Editing a minibinder against a bacterial response regulator

The target is a response regulator from Alphaproteobacteria, or possibly one domain of that protein. The binding site is a largely helical surface where methionines, leucines and prolines lie beside acidic side chains.

Target sequence: MRVLIVEDEIMVAMLVEDLLTDLGCDVTGPAVSAETAVEAARSELVDFALLDVNLDGGTSFAAADVLRERGVPFAFVTGYGDQGVRPDLRDAPILSKPVDPRQLARTIAAAR

Starting design, an 87-residue minibinder: MSKEALEFLADLYYRLRRILIKVLKYYGNTEEETLEILKFFKESVEKLMKDLEKAGVFNKEEAEVAKNIIFEMLEEVVKDHLKKLNN

The predicted pose of the binder on its target:
């Protein structure tokens, strides 16, 4: 499974990549800004995306819109449940920061 | 410390150790670079512990203990790496 990471904190991105690699995923990214997240969402050949809600230059919501148009499933990562997620995107899985390995594993398994 | 907190700490500890070893291999080619990497990891762990406390994974006391355990590990990994550089 090819997974795009959208995350502006490099340590968090490294921890998430390490976890996804343990789960047998191929990791693309991280895309670290709202703009590069949209570019990656448009151009990358991925099966799933993990999107931090808040990024440099805005949010990941525009990238989520692109992924949805392409039929690529995604989950959000947030520090505050669904409160920071645009209401029409709250049907996507929402994972708490910091990412719980068991919750991520279940999310990835469900996406396969 | 609760069982859930200990399990979380153990997973985090070994992931950070694995990541630090890799980063030092590719980017820790001098003593100065190695010490800058250690500083970055310590600062990142400080922030991570605050976030984990806020998320309820650790209480305040547990976050402090976890930070100290991880800092000791980071310092030992760096010490071993510096020893290899000075061979």
């Amino acid at each position: 499974m090819r997974v795009l990471i959208v995350e502006d904190e490099i340590m968090v991105a490294m921890l998430v990549e390490d976890l996804l690699t343990d789960l047998g995923c191929d990791v693309t990214g991280p895309a670290v800004s709202a703009e590069t997240a949209v570019e990656a969402a448009r151009s990358e050949l991925v099966d799933f995306a993990l999107l931090d809600v808040n990024l440099d230059g805005g949010t990941s919501f525009a990238a989520a819109d692109v992924l949805r148009e392409r039929g690529v499933p995604f989950a959000f990562v947030t520090g505050y449940g669904d409160q920071g997620v645009r209401p029409d995107l709250r049907d996507a899985p929402i994972l708490s920061k910091p990412v719980d390995p068991r919750q991520l594993a279940r999310t990835i398994a469900a996406a396969r | 410390m609760s069982k859930e907190a200990l399990e979380f700490l153990a997973d985090l500890y070994y992931r950070l150790r694995r990541i630090l070893i890799k980063v030092l291999k590719y980017y820790g080619n001098t003593e100065e670079e190695t010490l800058e990497i250690l500083k970055f990891f310590k600062e990142s762990v400080e922030k991570l512990m605050k976030d984990l406390e806020k998320a309820g994974v650790f209480n305040k006391e547990e976050a402090e203990v976890a930070k100290n355990i991880i800092f000791e590990m980071l310092e030992e990994v760096v010490k071993d790496h510096l020893k290899k550089l000075n061979n």

Binder helix 1 lays L12, L16 and I19 against target L15, while its R15 and R18 form salt bridges with target D18 and D22. Binder helix 2 reaches target E9, M11 and P98. All structures and outcomes here are computed predictions, and none comes from an experiment. Each design makes one edit to the working design, meaning the best sequence so far.

The first design makes the edit F8M in binder helix 1, where the phenylalanine only grazes target P98. The edit is predicted to be severely damaging, and the binder can no longer be placed reliably on the target. So light a contact hardly explains this, and the ring may also support the binder's own fold.

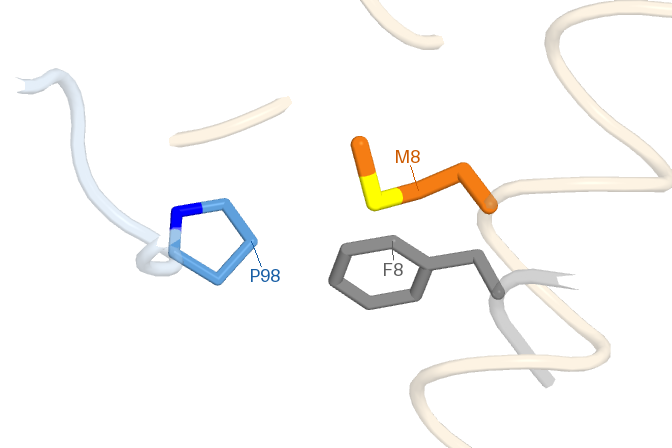
F8M beside target P98, with the old side chain in gray, the new one in orange and the target in blue. Only one of the repeated predictions is pictured each time, with dashes for its possible hydrogen bonds; the text follows the consensus of the predictions, so the two can differ.

In binder helix 2, F41V replaces a phenylalanine that rests against target M11. The modelled interaction gets weaker, so F41 stays. Valine still reaches target M11, and binder V23 now meets target M14, but the smaller side chain probably fills the space less well.

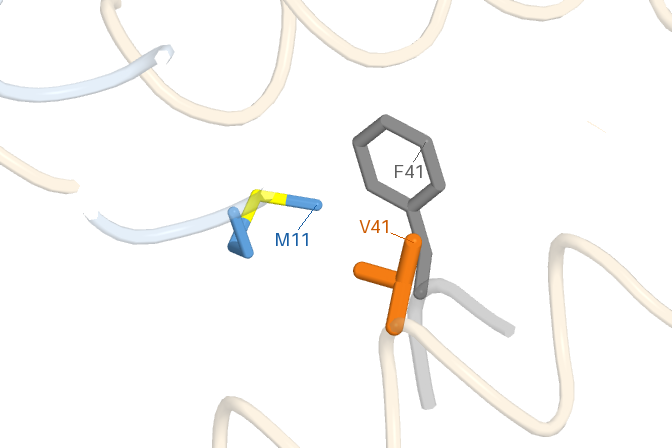
F41V beside target M11.

F8V returns to the binder ring at the edge of target P98. This edit is predicted to impair binding greatly, leaving no dependable model of the complex. Neither flexible methionine nor branched valine substitutes for phenylalanine, which suggests that its size or flat shape matters beyond simple hydrophobicity.

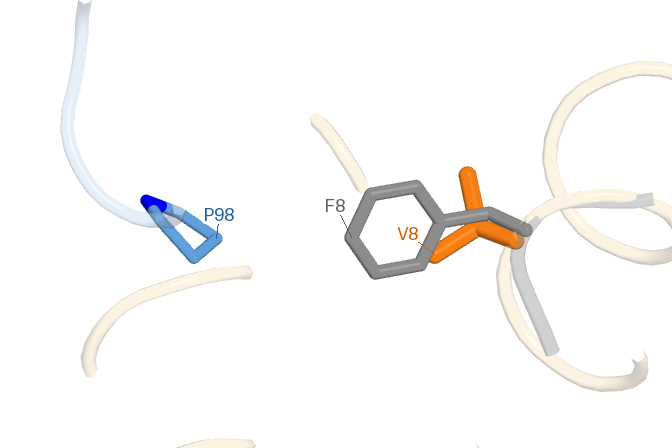
F8V overlaid on the earlier design's pose, with target P98.

D11K reverses the charge of a helix 1 aspartate that brushes target P101. Predicted binding becomes far weaker, and the binder's placement is uncertain. The lysine might be repelled by nearby target R102, or by the binder's own arginines.

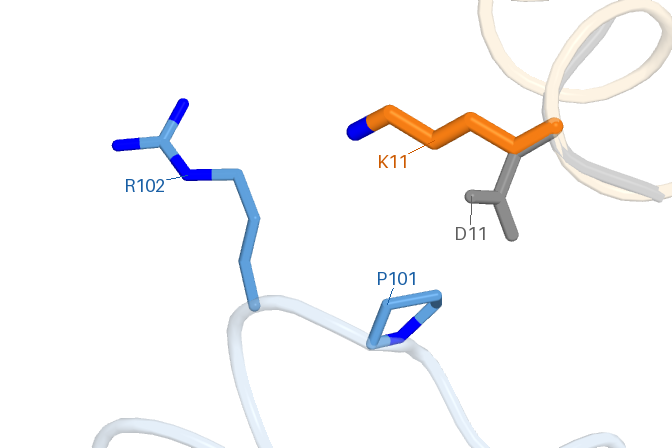
D11K overlaid on the earlier design's pose, with target P101 and R102.

Y14M changes a helix 1 tyrosine that has no lasting contact with the target. The edit is predicted to be advantageous and enters the working design. Methionine makes no lasting contact either, so the contacts do not explain the gain.

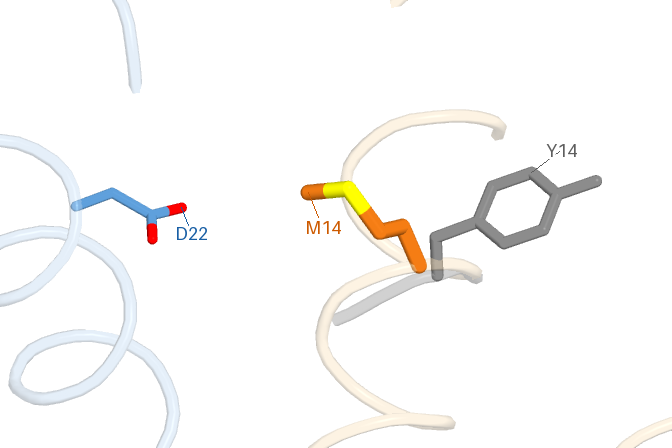
Y14M near target D22.

On helix 2, S44V replaces a small serine lying against target M11. The modelled interaction gets much weaker, with no trustworthy arrangement of the two chains. Valine branches close to the backbone, so it may crowd the methionine in a space that suits serine.

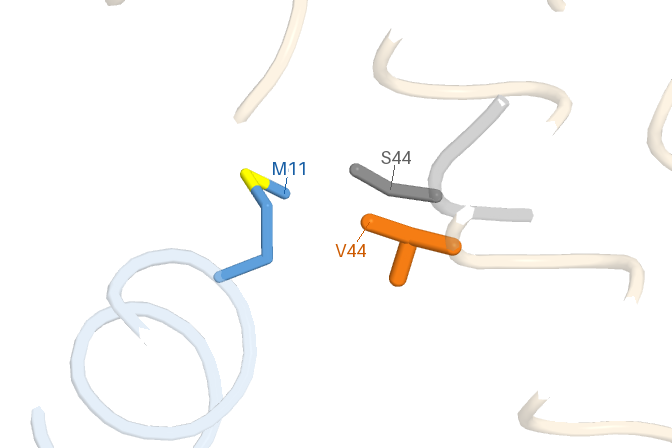
S44V beside target M11.

Binder R15 lies along target D18 and L19 and forms salt bridges with target D18 and D22. The edit R15I is predicted to be highly damaging. The binder has no well-defined position afterward, plausibly because isoleucine offers hydrocarbon but no charge to pair with the acids.

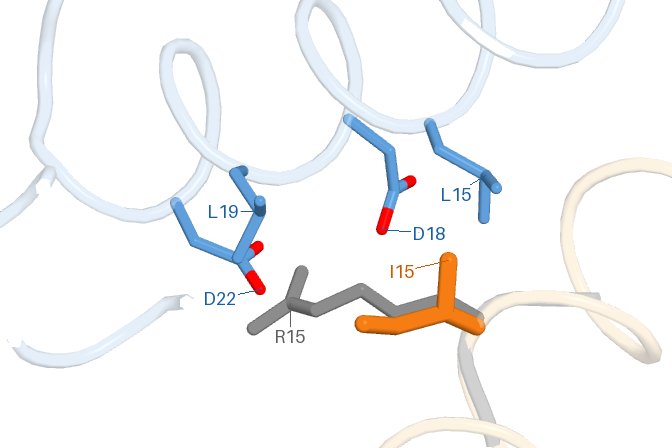
R15I overlaid on the earlier design's pose, with target L15, D18, L19 and D22.

Next along helix 1, L16K replaces a leucine that touches target M11 and L15 in the working design. It is predicted to impair binding severely, and no reliable complex emerges. The likely cost is burying a charged group among nonpolar side chains, away from water.

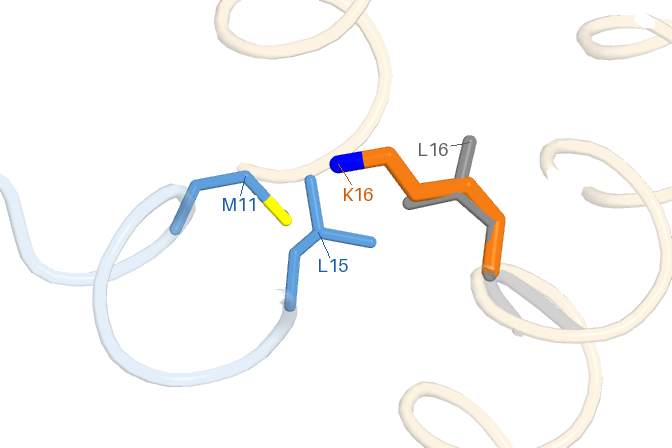
L16K overlaid on the earlier design's pose, with target M11 and L15.

R15W puts tryptophan in place of the binder arginine that spans target D18, L19 and D22. The modelled interaction gets far weaker, and the docking is again unresolved. Isoleucine and tryptophan differ widely in size yet fare alike, which points to the missing positive charge as a shared cause.

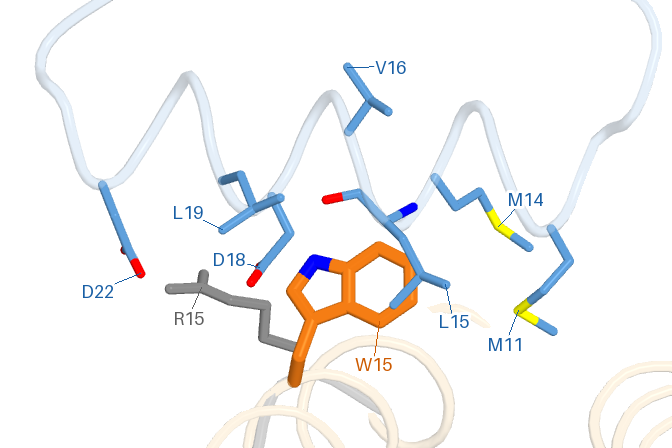
R15W overlaid on the earlier design's pose, with target residues including L15, D18, L19 and D22.

Near the end of helix 1, Y26K replaces a tyrosine with no persistent target contact. This is predicted to improve binding, and it is carried forward with Y14M. The lysine also stays clear of the target, so the contacts give no reason. It may simply suit an exposed stretch of helix better.

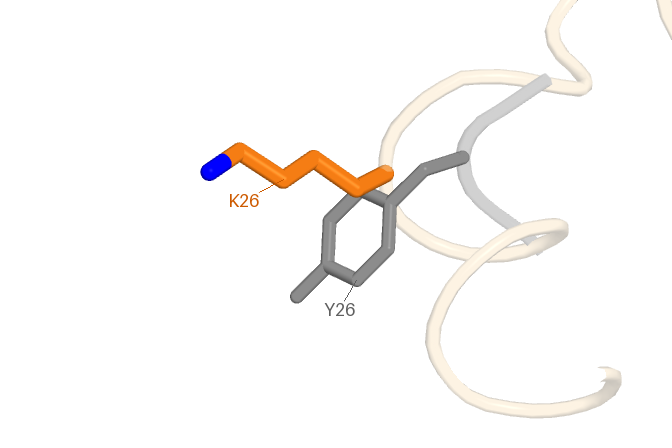
Y26K, with no target residue close enough to draw.

H81Y alters binder helix 3, at a histidine away from the interface. It is predicted to be tolerated, with no clear gain, so the working design keeps H81. The tyrosine likewise finds no partner on the target.

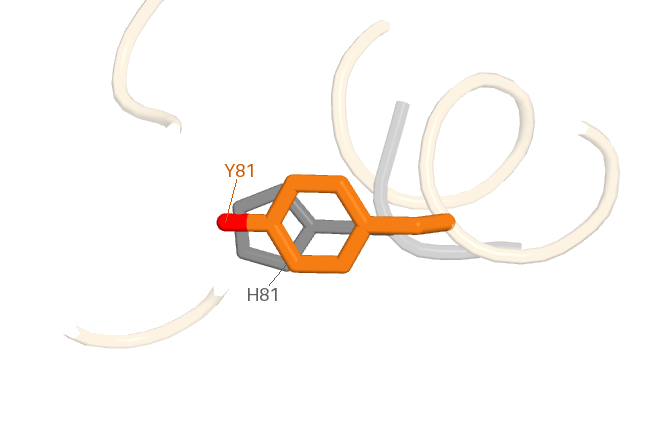
H81Y, with no target residue within drawing range.

E53V removes a charge from helix 2, where the glutamate has no regular contact with the target. Predicted binding is essentially unchanged, and the edit is set aside. Valine does not engage the target either, which probably accounts for the indifference.

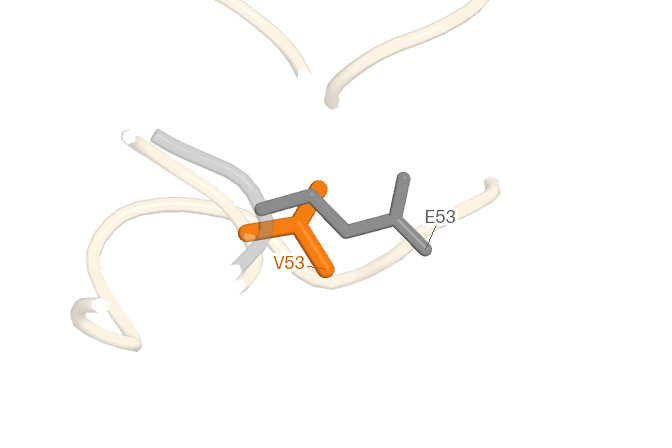
E53V, with no target residue near enough to show.

Its binder neighbor L52 sits against target P98. With L52Y the modelled interaction gets stronger, and the edit joins the working design. Tyrosine keeps the proline contact, while binder F40 now meets target M11 and binder L48 meets target L15. Aromatic rings often stack well on proline, and this one may help settle helix 2 against the site.

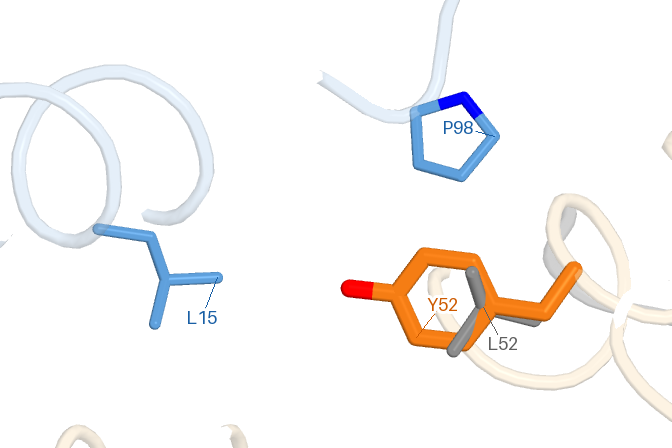
L52Y with target L15 and P98.

K22R exchanges one positive side chain for another in helix 1, where the lysine just reaches target D18. The exchange is predicted to be neutral and is not kept. Arginine does form a salt bridge with target D18, but perhaps adds little because binder R15 and R18 already pair with that acid.

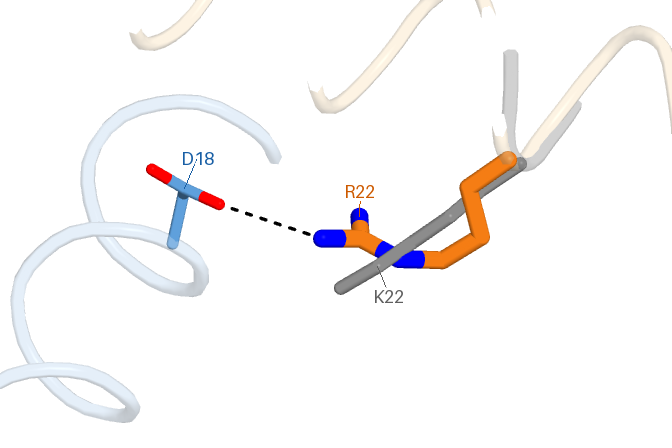
K22R beside target D18.

D51N neutralizes a helix 2 aspartate that sits close to the like charge of target E9. The modelled interaction stays about as strong, so D51 remains. Asparagine removes the apparent repulsion and makes no lasting contact of its own, suggesting that the repulsion costs little.

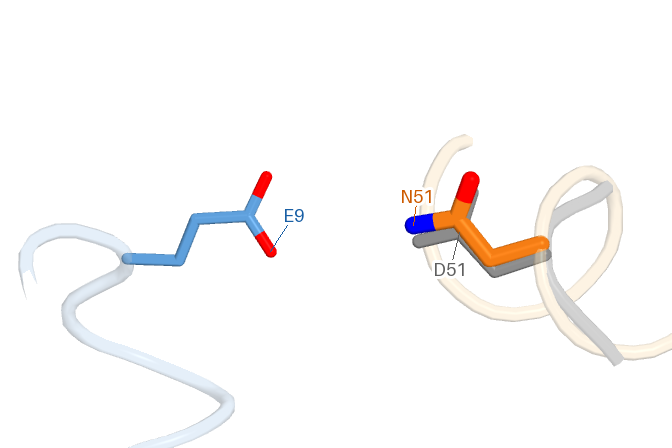
D51N near target E9.

R18Y replaces the other binder arginine that forms salt bridges with target D18 and D22. The edit is predicted to impair binding. Tyrosine only skims target D18, and binder I19 loses its contact with that residue. The lost charge pairing is the likely cause, although the penalty is smaller than at binder position 15.

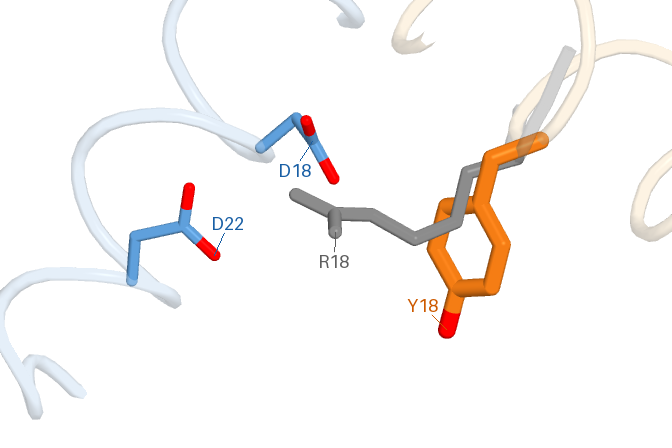
R18Y with target D18 and D22.

Binder I19 nestles among target M14, L15 and D18. Enlarging it with I19Y is predicted to be very damaging. The tyrosine lies against target M11 and M14 instead, and binder L48 also loses touch with target L15. The ring seems too bulky for the place isoleucine occupies.

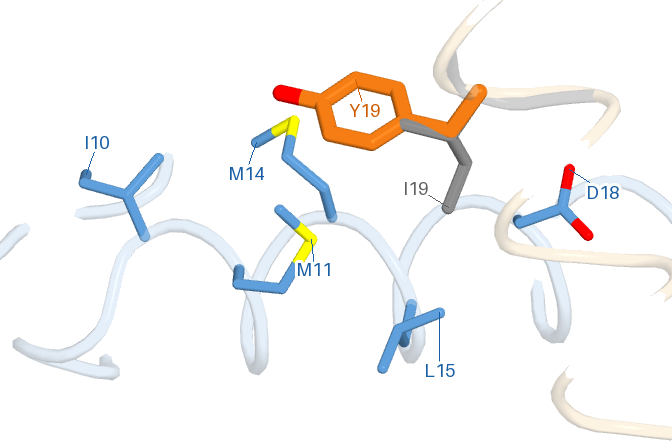
I19Y with target I10, M11, M14, L15 and D18.

In the loop after binder helix 2, V57I lengthens a valine that leans on target P98. This is predicted to be tolerated without benefit, and V57 stays. Isoleucine keeps the same contact, so the extra carbon apparently neither clashes nor fills a useful gap.

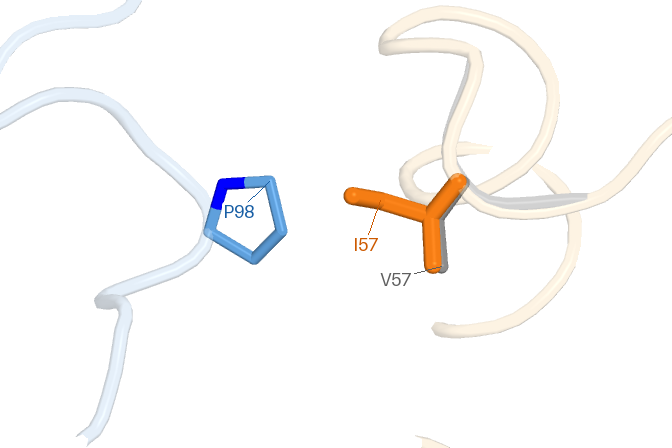
V57I beside target P98.

K47V replaces the helix 2 lysine that forms a salt bridge with target E9. Modelled binding holds about level, and the edit is not adopted. Valine has no lasting target contact, so the bridge appears dispensable, perhaps because water screens these charges.

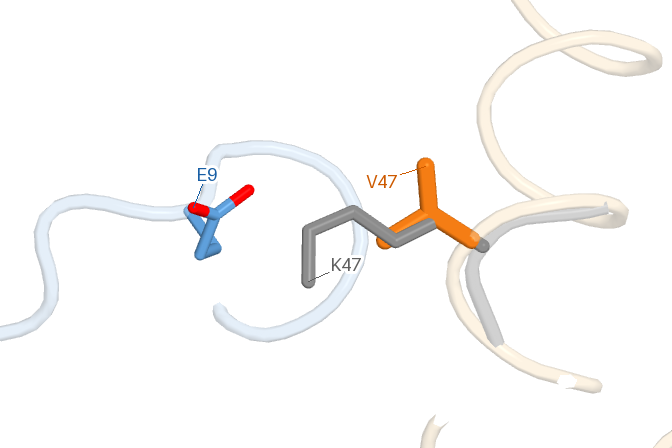
K47V near target E9.

The best design overall carries Y14M, Y26K and L52Y. It is predicted to bind far better than the start, and its interface is modelled with confidence.

Final sequence: MSKEALEFLADLYMRLRRILIKVLKKYGNTEEETLEILKFFKESVEKLMKDYEKAGVFNKEEAEVAKNIIFEMLEEVVKDHLKKLNN

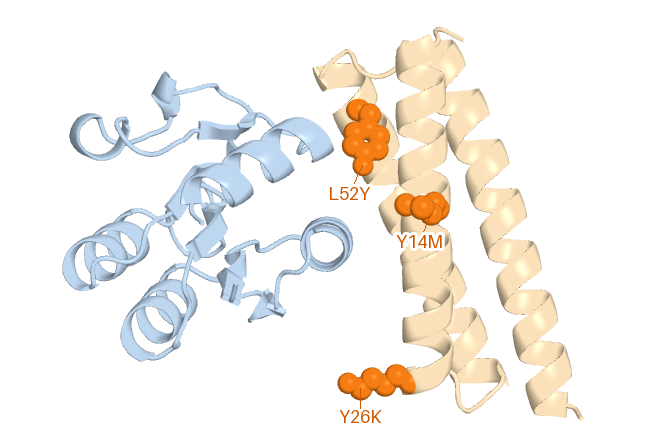
The final complex, with the target in pale blue, the binder in pale orange and side chains that differ from the start as orange spheres.

The predictions favor a binder that covers target M11, M14 and L15 with closely fitted nonpolar side chains. Binder L12, L16, I19, F40, F41 and L48 supply that surface, with a small serine at position 44. They disfavor a charge at binder position 16, a bulky ring at 19, and valine at either 41 or 44.

Target D18 and D22 are best met by arginines at binder positions 15 and 18, where every uncharged replacement tried weakens predicted binding. Charge pairing with target E9 seems to matter much less. Around target P98, the predictions favor aromatic rings at binder positions 8 and 52, accept valine or isoleucine at 57, and prefer aspartate to lysine at nearby binder position 11. Outside the direct contacts, they favor methionine at binder position 14 and lysine at 26 over tyrosine.